# A nanobody against a Tylenchina gamma-glutamylcyclotransferase family protein

The surface this nanobody covers on its target, a gamma-glutamylcyclotransferase family protein from Tylenchina, is built mainly of helices and loops. One side presents many polar and acidic groups, while on the other a helix near the C-terminus carries leucine, isoleucine and methionine among charged residues.

Target sequence: MTYERHLVFLYGTLKTGEPNHHVLNNPDTGVHELIGIGHTIEKFTLVIATQFNIPFLLNEPGKGHQITGEIYSVDEKKLAELDRLEDYPNLYKREKHSIKMINDEVLHAWIYLLPIWSEEIVQTASAPLQIYNSNGPHGRVLEKTKILEIMERENLNLFQLIKGTQEI

Starting nanobody: QVQLVESGGGLVQAGGSLRLSCAASGISLSNYNMGWYRQAPGKERELVAGILSYGDPTYYADSVKGRFTISRDNAKNTVYLQMNSLKPEDTAVYYCAAINPSGFRVAYWGQGTQVTVSS

Modelled complex:
């Protein structure tokens, strides 16, 4: 409150009950508070893509769906940690967008968006989703134990797989 | 300022053991997937062992399964590699790596520690 706080809209693996939520809960990297559940006023394309079944929110405003997710209030330290873990600004960018909460209040929150994506994303993408749950009905479960093995065995550069050759 | 500092390398006879340590500052290791990589002379760097940030699942290269154990002590912000039944082919520089959980890209590398296994 008295120190700078930021609202962040989380739609993927950082949400409550999802595989990376522990990052948000880590007290050594700042403080957070769940504000509530809401959806983006703008439409975006949320897909699960690549052989690793990673969720991506594509920066295609006006396409897809209004996205359901969670809004958190975080301090500067936690925002910096989220930026670090999302590889902002190299992989993701973040922008402020309007979120309509269940109680009809409109809040303005940071959203991490994939600004550039490869043909691999397009070719492997799920149907657009309104909400992501790692164990949802999409049949595309993130296989954590195999990711390191596959990346090493195939000498795979996941950053290039996501962004393609136009990245520099 | 982020630093990963390896220690515990050295010269050991085949069949012996070493324990490598990787102490981190500037980041919380519990938020990262952690890996031990190695690079032998004339070879490419390879992932030897990994430990994921969520639930602590582990990965081991086939060449070290059953002999090496990765572990994490979040209170000390340190990752370990226990290396048992060492073979000459394990000779390499060993690197600690912090891997972004979102893109599985190595965000930070340590400086490396030499392990030499003599016959």
């Amino acid at each position: 409150m008295t120190y700078e706080r930021h609202l962040v809209f989380l739609y993927g693996t950082l949400k409550t009950g999802e595989p990376n939520h522990h990052v948000l809960n880590n007290p050594d990297t700042g403080v957070h508070e769940l504000i509530g559940i809401g959806h983006t006023i703008e439409k975006f394309t949320l897909v699960i893509a690549t052989q690793f079944n990673i969720p991506f929110l594509l920066n295609e405003p006006g396409k897809g769906h209004q996205i359901t997710g969670e809004i958190y209030s975080v301090d500067e330290k936690k925002l910096a940690e989220l930026d670090r873990l999302e590889d902002y600004p190299n992989l993701y960018k973040r922008e402020k967008h309007s979120i309509k909460m269940i109680n009809d209040e409109v809040l303005h929150a940071w959203i991490y968006l994939l600004p550039i994506w490869s043909e691999e994303i397009v070719q492997t993408a799920s149907a657009p989703l309104q909400i992501y749950n790692s164990n949802g009905p999409h049949g595309r479960v993130l296989e954590k134990t195999k990711i390191l093995e596959i990346m090493e065995r195939e000498n795979l550069n996941l950053f290039q797989l996501i962004k393609g050759t136009q990245e520099i | 300022q982020v630093q990963l500092v390896e220690s515990g390398g050295g010269l050991v006879q085949a069949g012996g053991s070493l324990r490598l340590s990787c102490a981190a500052s500037g980041i919380s290791l519990s938020n990262y997937n952690m890996g031990w990589y190695r690079q032998a002379p004339g070879k490419e760097r390879e992932l030897v062992a990994g430990i994921l940030s969520y639930g602590d699942p582990t990965y081991y290269a086939d060449s070290v399964k059953g002999r090496f154990t990765i572990s994490r002590d979040n209170a000390k912000n340190t990752v370990y590699l226990q290396m048992n039944s060492l073979k000459p082919e394990d000779t390499a520089v060993y690197y600690c790596a912090a891997i972004n959980p979102s893109g599985f890209r190595v965000a930070y590398w340590g400086q490396g520690t030499q392990v030499t296994v003599s016959s």

All structures and binding outcomes here come from computation, not measurement. Numbering is sequential along each chain and follows no antibody scheme. Each trial is compared with the baseline, the best design up to that point.

## Trial 1: Y32S and F104I

Combining Y32S in CDR1 with F104I in CDR3 greatly reduces predicted binding. In the starting design, Y32 rests on target L85, and F104 lies among target I147, L148, M151 and L158. The variant cannot be placed reliably on the target. Lost hydrophobic bulk is a plausible cause, but neither substitution can be blamed alone.

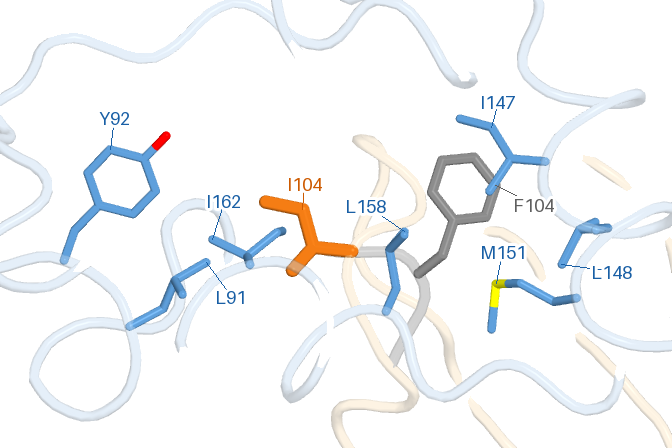
F104I, with the old side chain in gray, the new one in orange, and target residues including I147, L148, M151 and L158 in blue. These views use one predicted model apiece and draw its polar contacts as dashes; only those that persist from model to model count as bonds in the text.

## Trial 2: L52T

L52T in CDR2 leaves predicted binding about unchanged and is not kept. Leucine lies against target K144 and L148, whereas the shorter threonine finds no stable partner. New contacts elsewhere, including binder T58 with target T145 and binder Y59 with target E152, may compensate.

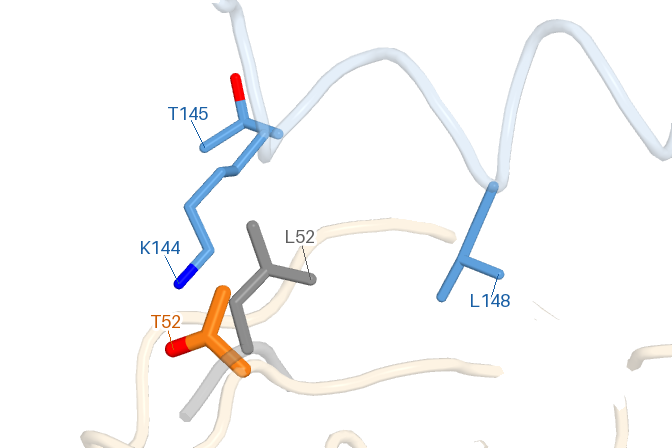
L52T beside target K144, T145 and L148.

## Trial 3: P57S

With P57S in CDR2, predicted binding is essentially unchanged. Proline only grazes target T145, while serine hydrogen-bonds to target K144. Binder F104 also loses contact with target M151, possibly offsetting the new bond. Proline stays.

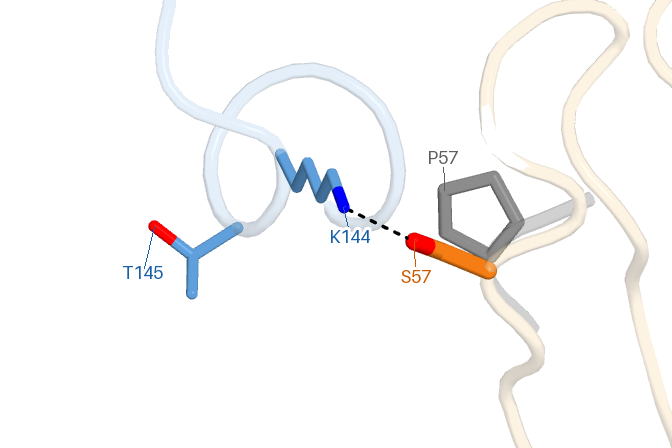
P57S with target K144 and T145.

## Trial 4: N31T

The CDR1 substitution N31T gives a poorer predicted binder. Asparagine sits against target V23, N26 and L85 and hydrogen-bonds to target N26 and E81. Threonine merely touches E81, probably because its short side chain cannot bridge these partners as an amide can.

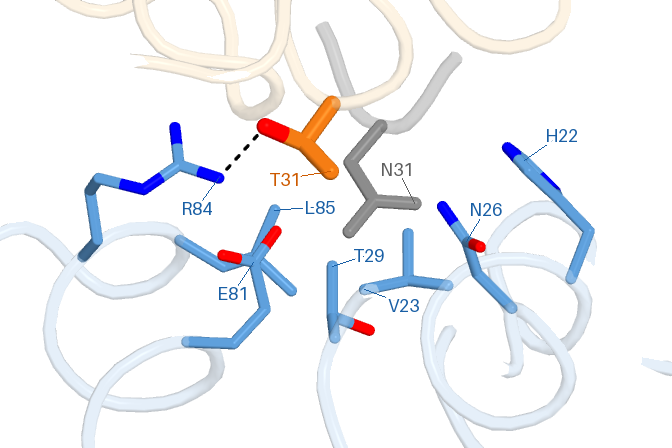
N31T among target V23, N26, E81 and L85.

## Trial 5: I99M and S102R

Together, I99M and S102R in CDR3 improve predicted binding, and both enter the baseline. I99 hardly reaches target L148, whereas methionine settles against target I150 and M151. S102 hydrogen-bonds to target E86 and the L85 backbone. Arginine instead lies along L85, forms a salt bridge with E86, and hydrogen-bonds to target Y92 and the P55 backbone.

The nanobody shifts, and its framework Y37 gains a hydrogen bond to the target M151 backbone, while binder E46 no longer sits near the like-charged target E152. Both longer side chains appear to suit their surroundings, but their contributions cannot be separated.

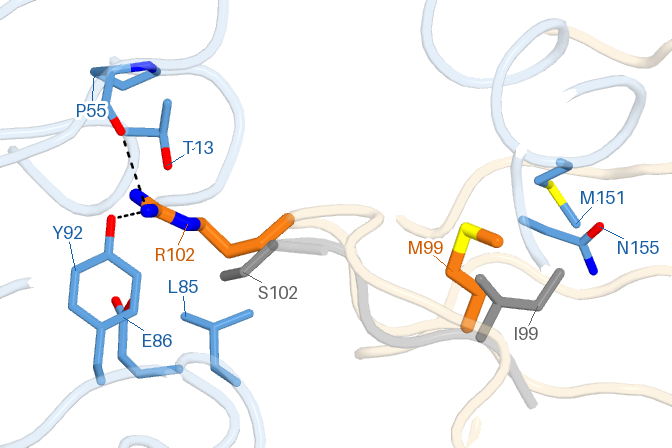
S102R and I99M with target P55, L85, E86, Y92 and M151.

## Trial 6: S28T

S28T in CDR1 reduces predicted binding. Serine hydrogen-bonds to target N26, while threonine rests against target T29 instead. Although the hydroxyl remains, the added methyl may disturb its orientation. Binder Y59 also loses contact with target L148.

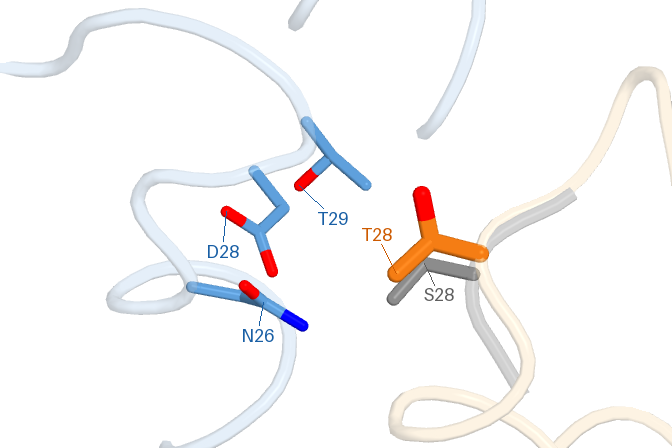
S28T beside target N26, D28 and T29.

## Trial 7: N31T and Y32Q

Pairing N31T with Y32Q in CDR1 makes a much poorer predicted binder. Position 31 trades its hydrogen bonds to target N26 and E81 for contact with target T29. Glutamine hydrogen-bonds to target R84, which Y32 only brushes, but binder P57, Y59 and P101 lose contacts. The result fits the cost of N31T in trial 4, though the share due to Y32Q is unknown.

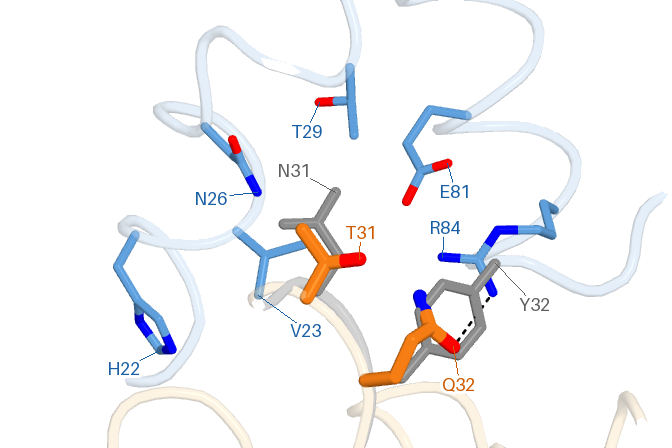
N31T and Y32Q with target N26, T29, E81 and R84.

## Trial 8: R105Q

R105Q in CDR3 yields a better predicted binder and is carried forward. Arginine forms a salt bridge with target D87 and leans on target F159, while glutamine only skims target L158. These local losses do not explain the gain. It may come from new contacts elsewhere: binder I27 and Y108 meet target R84, and binder S53 nestles against target H22.

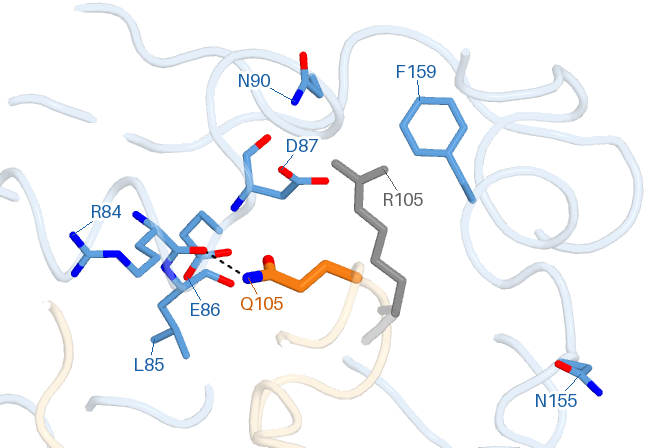
R105Q with target residues including D87 and F159.

## Trial 9: L52T

On the current baseline, L52T sharply reduces predicted binding. Leucine now touches target I147 as well as K144 and L148, and threonine again makes no lasting contact. The nanobody moves, separating binder I27 from target R84 and binder N33 and Y37 from target M151. The same substitution is tolerated in trial 2, which suggests that the present pose depends more on this leucine.

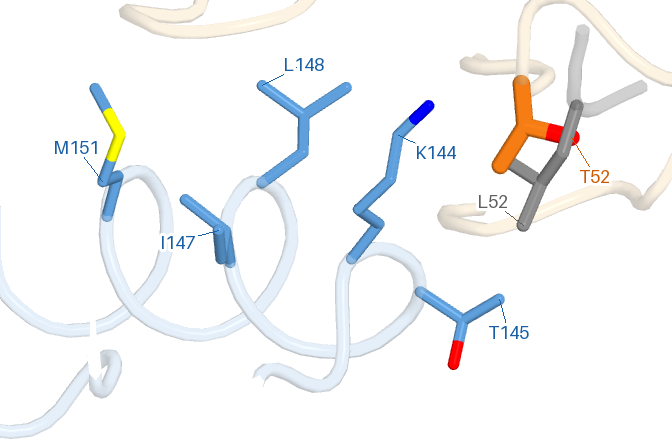
L52T with target K144, I147, L148 and M151.

## Trial 10: G103P

Introducing G103P in CDR3 produces a far poorer predicted binder. Glycine lies just within reach of target I54, I150 and L158. Proline contacts target D87 and F159, but the pose changes, and binder I27, N33 and Y37 lose the same contacts as in trial 9. Its ring restricts the backbone and may force a different loop shape.

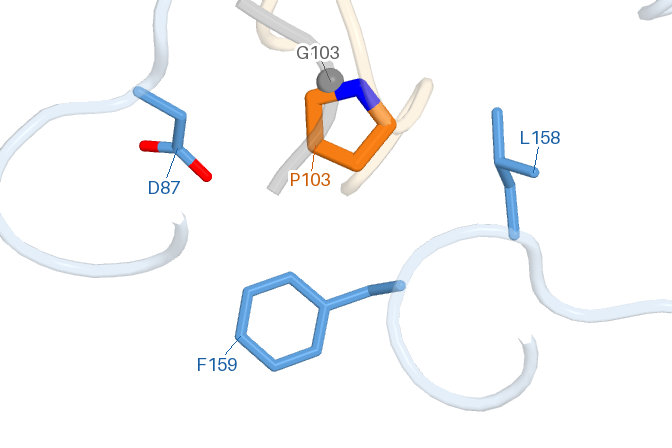
G103P near target D87, L158 and F159, with the old binder laid onto the new pose.

## Trial 11: G103T

With G103T, predicted binding is improved, and threonine joins the baseline. Where glycine makes only glancing contacts, threonine rests on target L91. Its binder neighbour F104 leaves target L91 and I162 for target L142, I147 and I150. The benefit may therefore lie partly in seating that aromatic ring in a different hydrophobic patch.

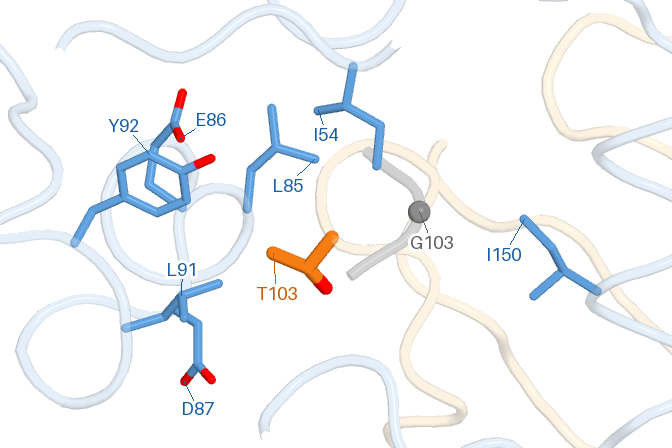
G103T among target I54, L91, Y92 and I150.

## Trial 12: N100I and T103V

The CDR3 pair N100I and T103V greatly reduces predicted binding. N100 hydrogen-bonds to the backbone of target R84 and L85, whereas isoleucine touches target L85 and D87 without those bonds. Valine at 103 contacts target L158 in place of L91, and the nanobody shifts. Both substitutions remove polar groups that may position the loop, and either could be responsible.

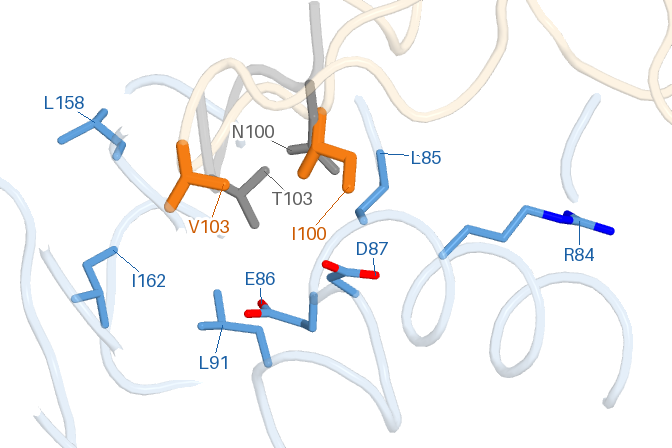
T103V and N100I with target R84, L85, D87, L91 and L158.

## Trial 13: N33H

N33H in CDR1 has little effect on predicted binding and is not adopted. Histidine keeps asparagine's contact with target M151 and also reaches target I147. There seems to be room for the ring, but no clear reward.

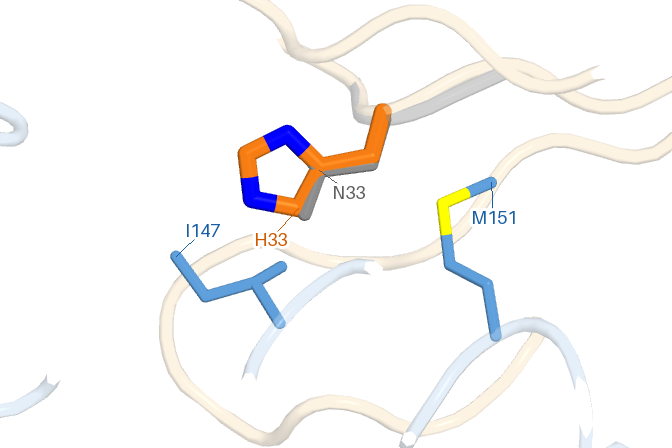
N33H beside target I147 and M151.

## Trial 14: D56Y

After D56Y in CDR2, the design is a much poorer predicted binder. Aspartate only grazes target K144, and tyrosine has no consistent partner. The pose shifts, costing binder I27, N33 and Y37 their contacts with target R84 or M151. So faint a direct contact does not explain the large effect, although lost attraction to the lysine or an altered loop shape might.

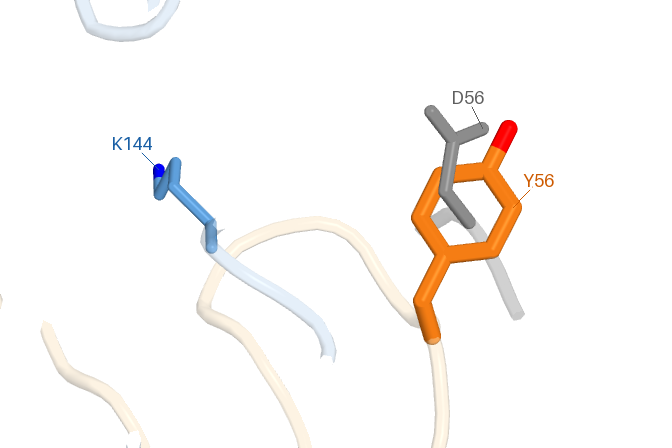
D56Y and target K144.

## Trial 15: I27L and Y59M

I27L in CDR1 and Y59M in CDR2 together leave predicted binding about unchanged, and neither is kept. Leucine sits more loosely on target R84 than isoleucine does, but the backbone of binder G26 gains a hydrogen bond to that arginine. Methionine preserves tyrosine's contact with target L148 while giving up its hydrogen bond to target E152.

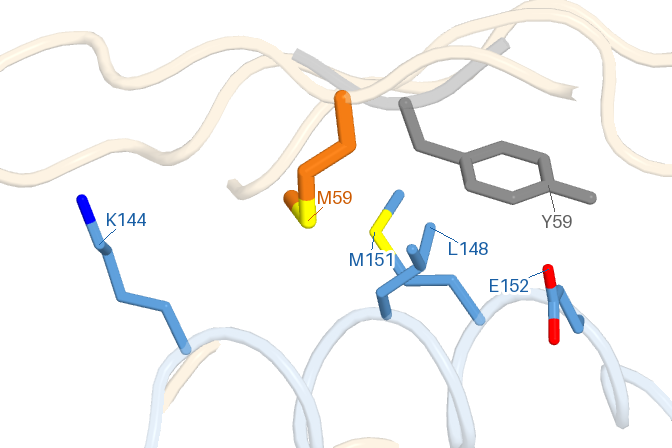
Y59M with target K144, L148, M151 and E152.

## Trial 16: Y59F

Y59F gives a comparable predicted binder, so the baseline stands. Phenylalanine still lies against target L148 but lacks the hydroxyl that bonds to target E152. As with methionine, this suggests that the hydrogen bond adds little.

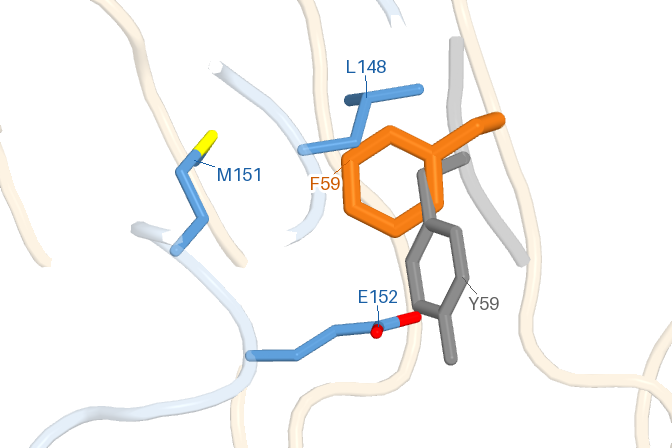
Y59F beside target L148, M151 and E152.

## The final design

The best design overall comes from trial 11 and carries I99M, S102R, G103T and R105Q. It is a far better predicted binder than the start, and its interface is modelled with confidence.

Final sequence: QVQLVESGGGLVQAGGSLRLSCAASGISLSNYNMGWYRQAPGKERELVAGILSYGDPTYYADSVKGRFTISRDNAKNTVYLQMNSLKPEDTAVYYCAAMNPRTFQVAYWGQGTQVTVSS

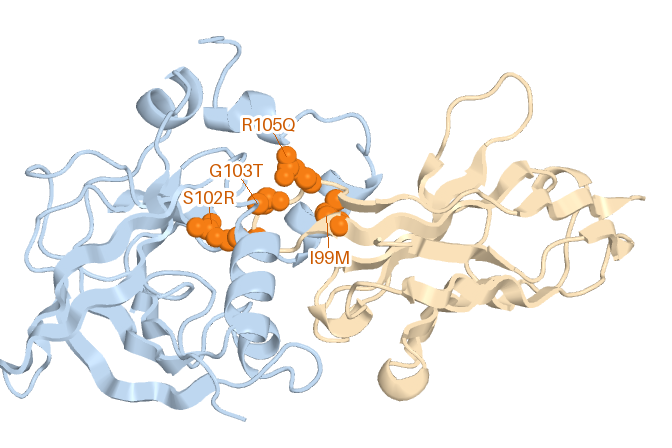
The final complex, with the target in pale blue, the binder in pale orange, and side chains that differ from the start as orange spheres.

## What this target wants from a binder

On the polar side, the predictions favor well-placed hydrogen bonds from CDR1: serine at 28 for target N26, and asparagine at 31 for target N26 and E81. In CDR3, the favored design has N100 bonded to the target backbone and a long, positive R102 reaching target E86 and Y92, although neither position is tested alone.

On the hydrophobic side, they favor leucine at binder 52 against target K144, I147 and L148, and threonine at 103 on target L91. Binder M99 covers target M151, and F104 sits among target I54, L142, I147, I150 and L158, though the evidence for both comes from paired substitutions. Glutamine is preferred to arginine at binder 105 despite the lost salt bridge. Binder 33 tolerates histidine, and 59 tolerates hydrophobic side chains that still reach target L148.

The predictions argue against threonine at binder 28 or 31, proline at 103, tyrosine at 56, and threonine at 52 once CDR3 has been remodelled. They also disfavor removing the aromatic rings at 32 and 104 together, or the polar groups at 100 and 103 together.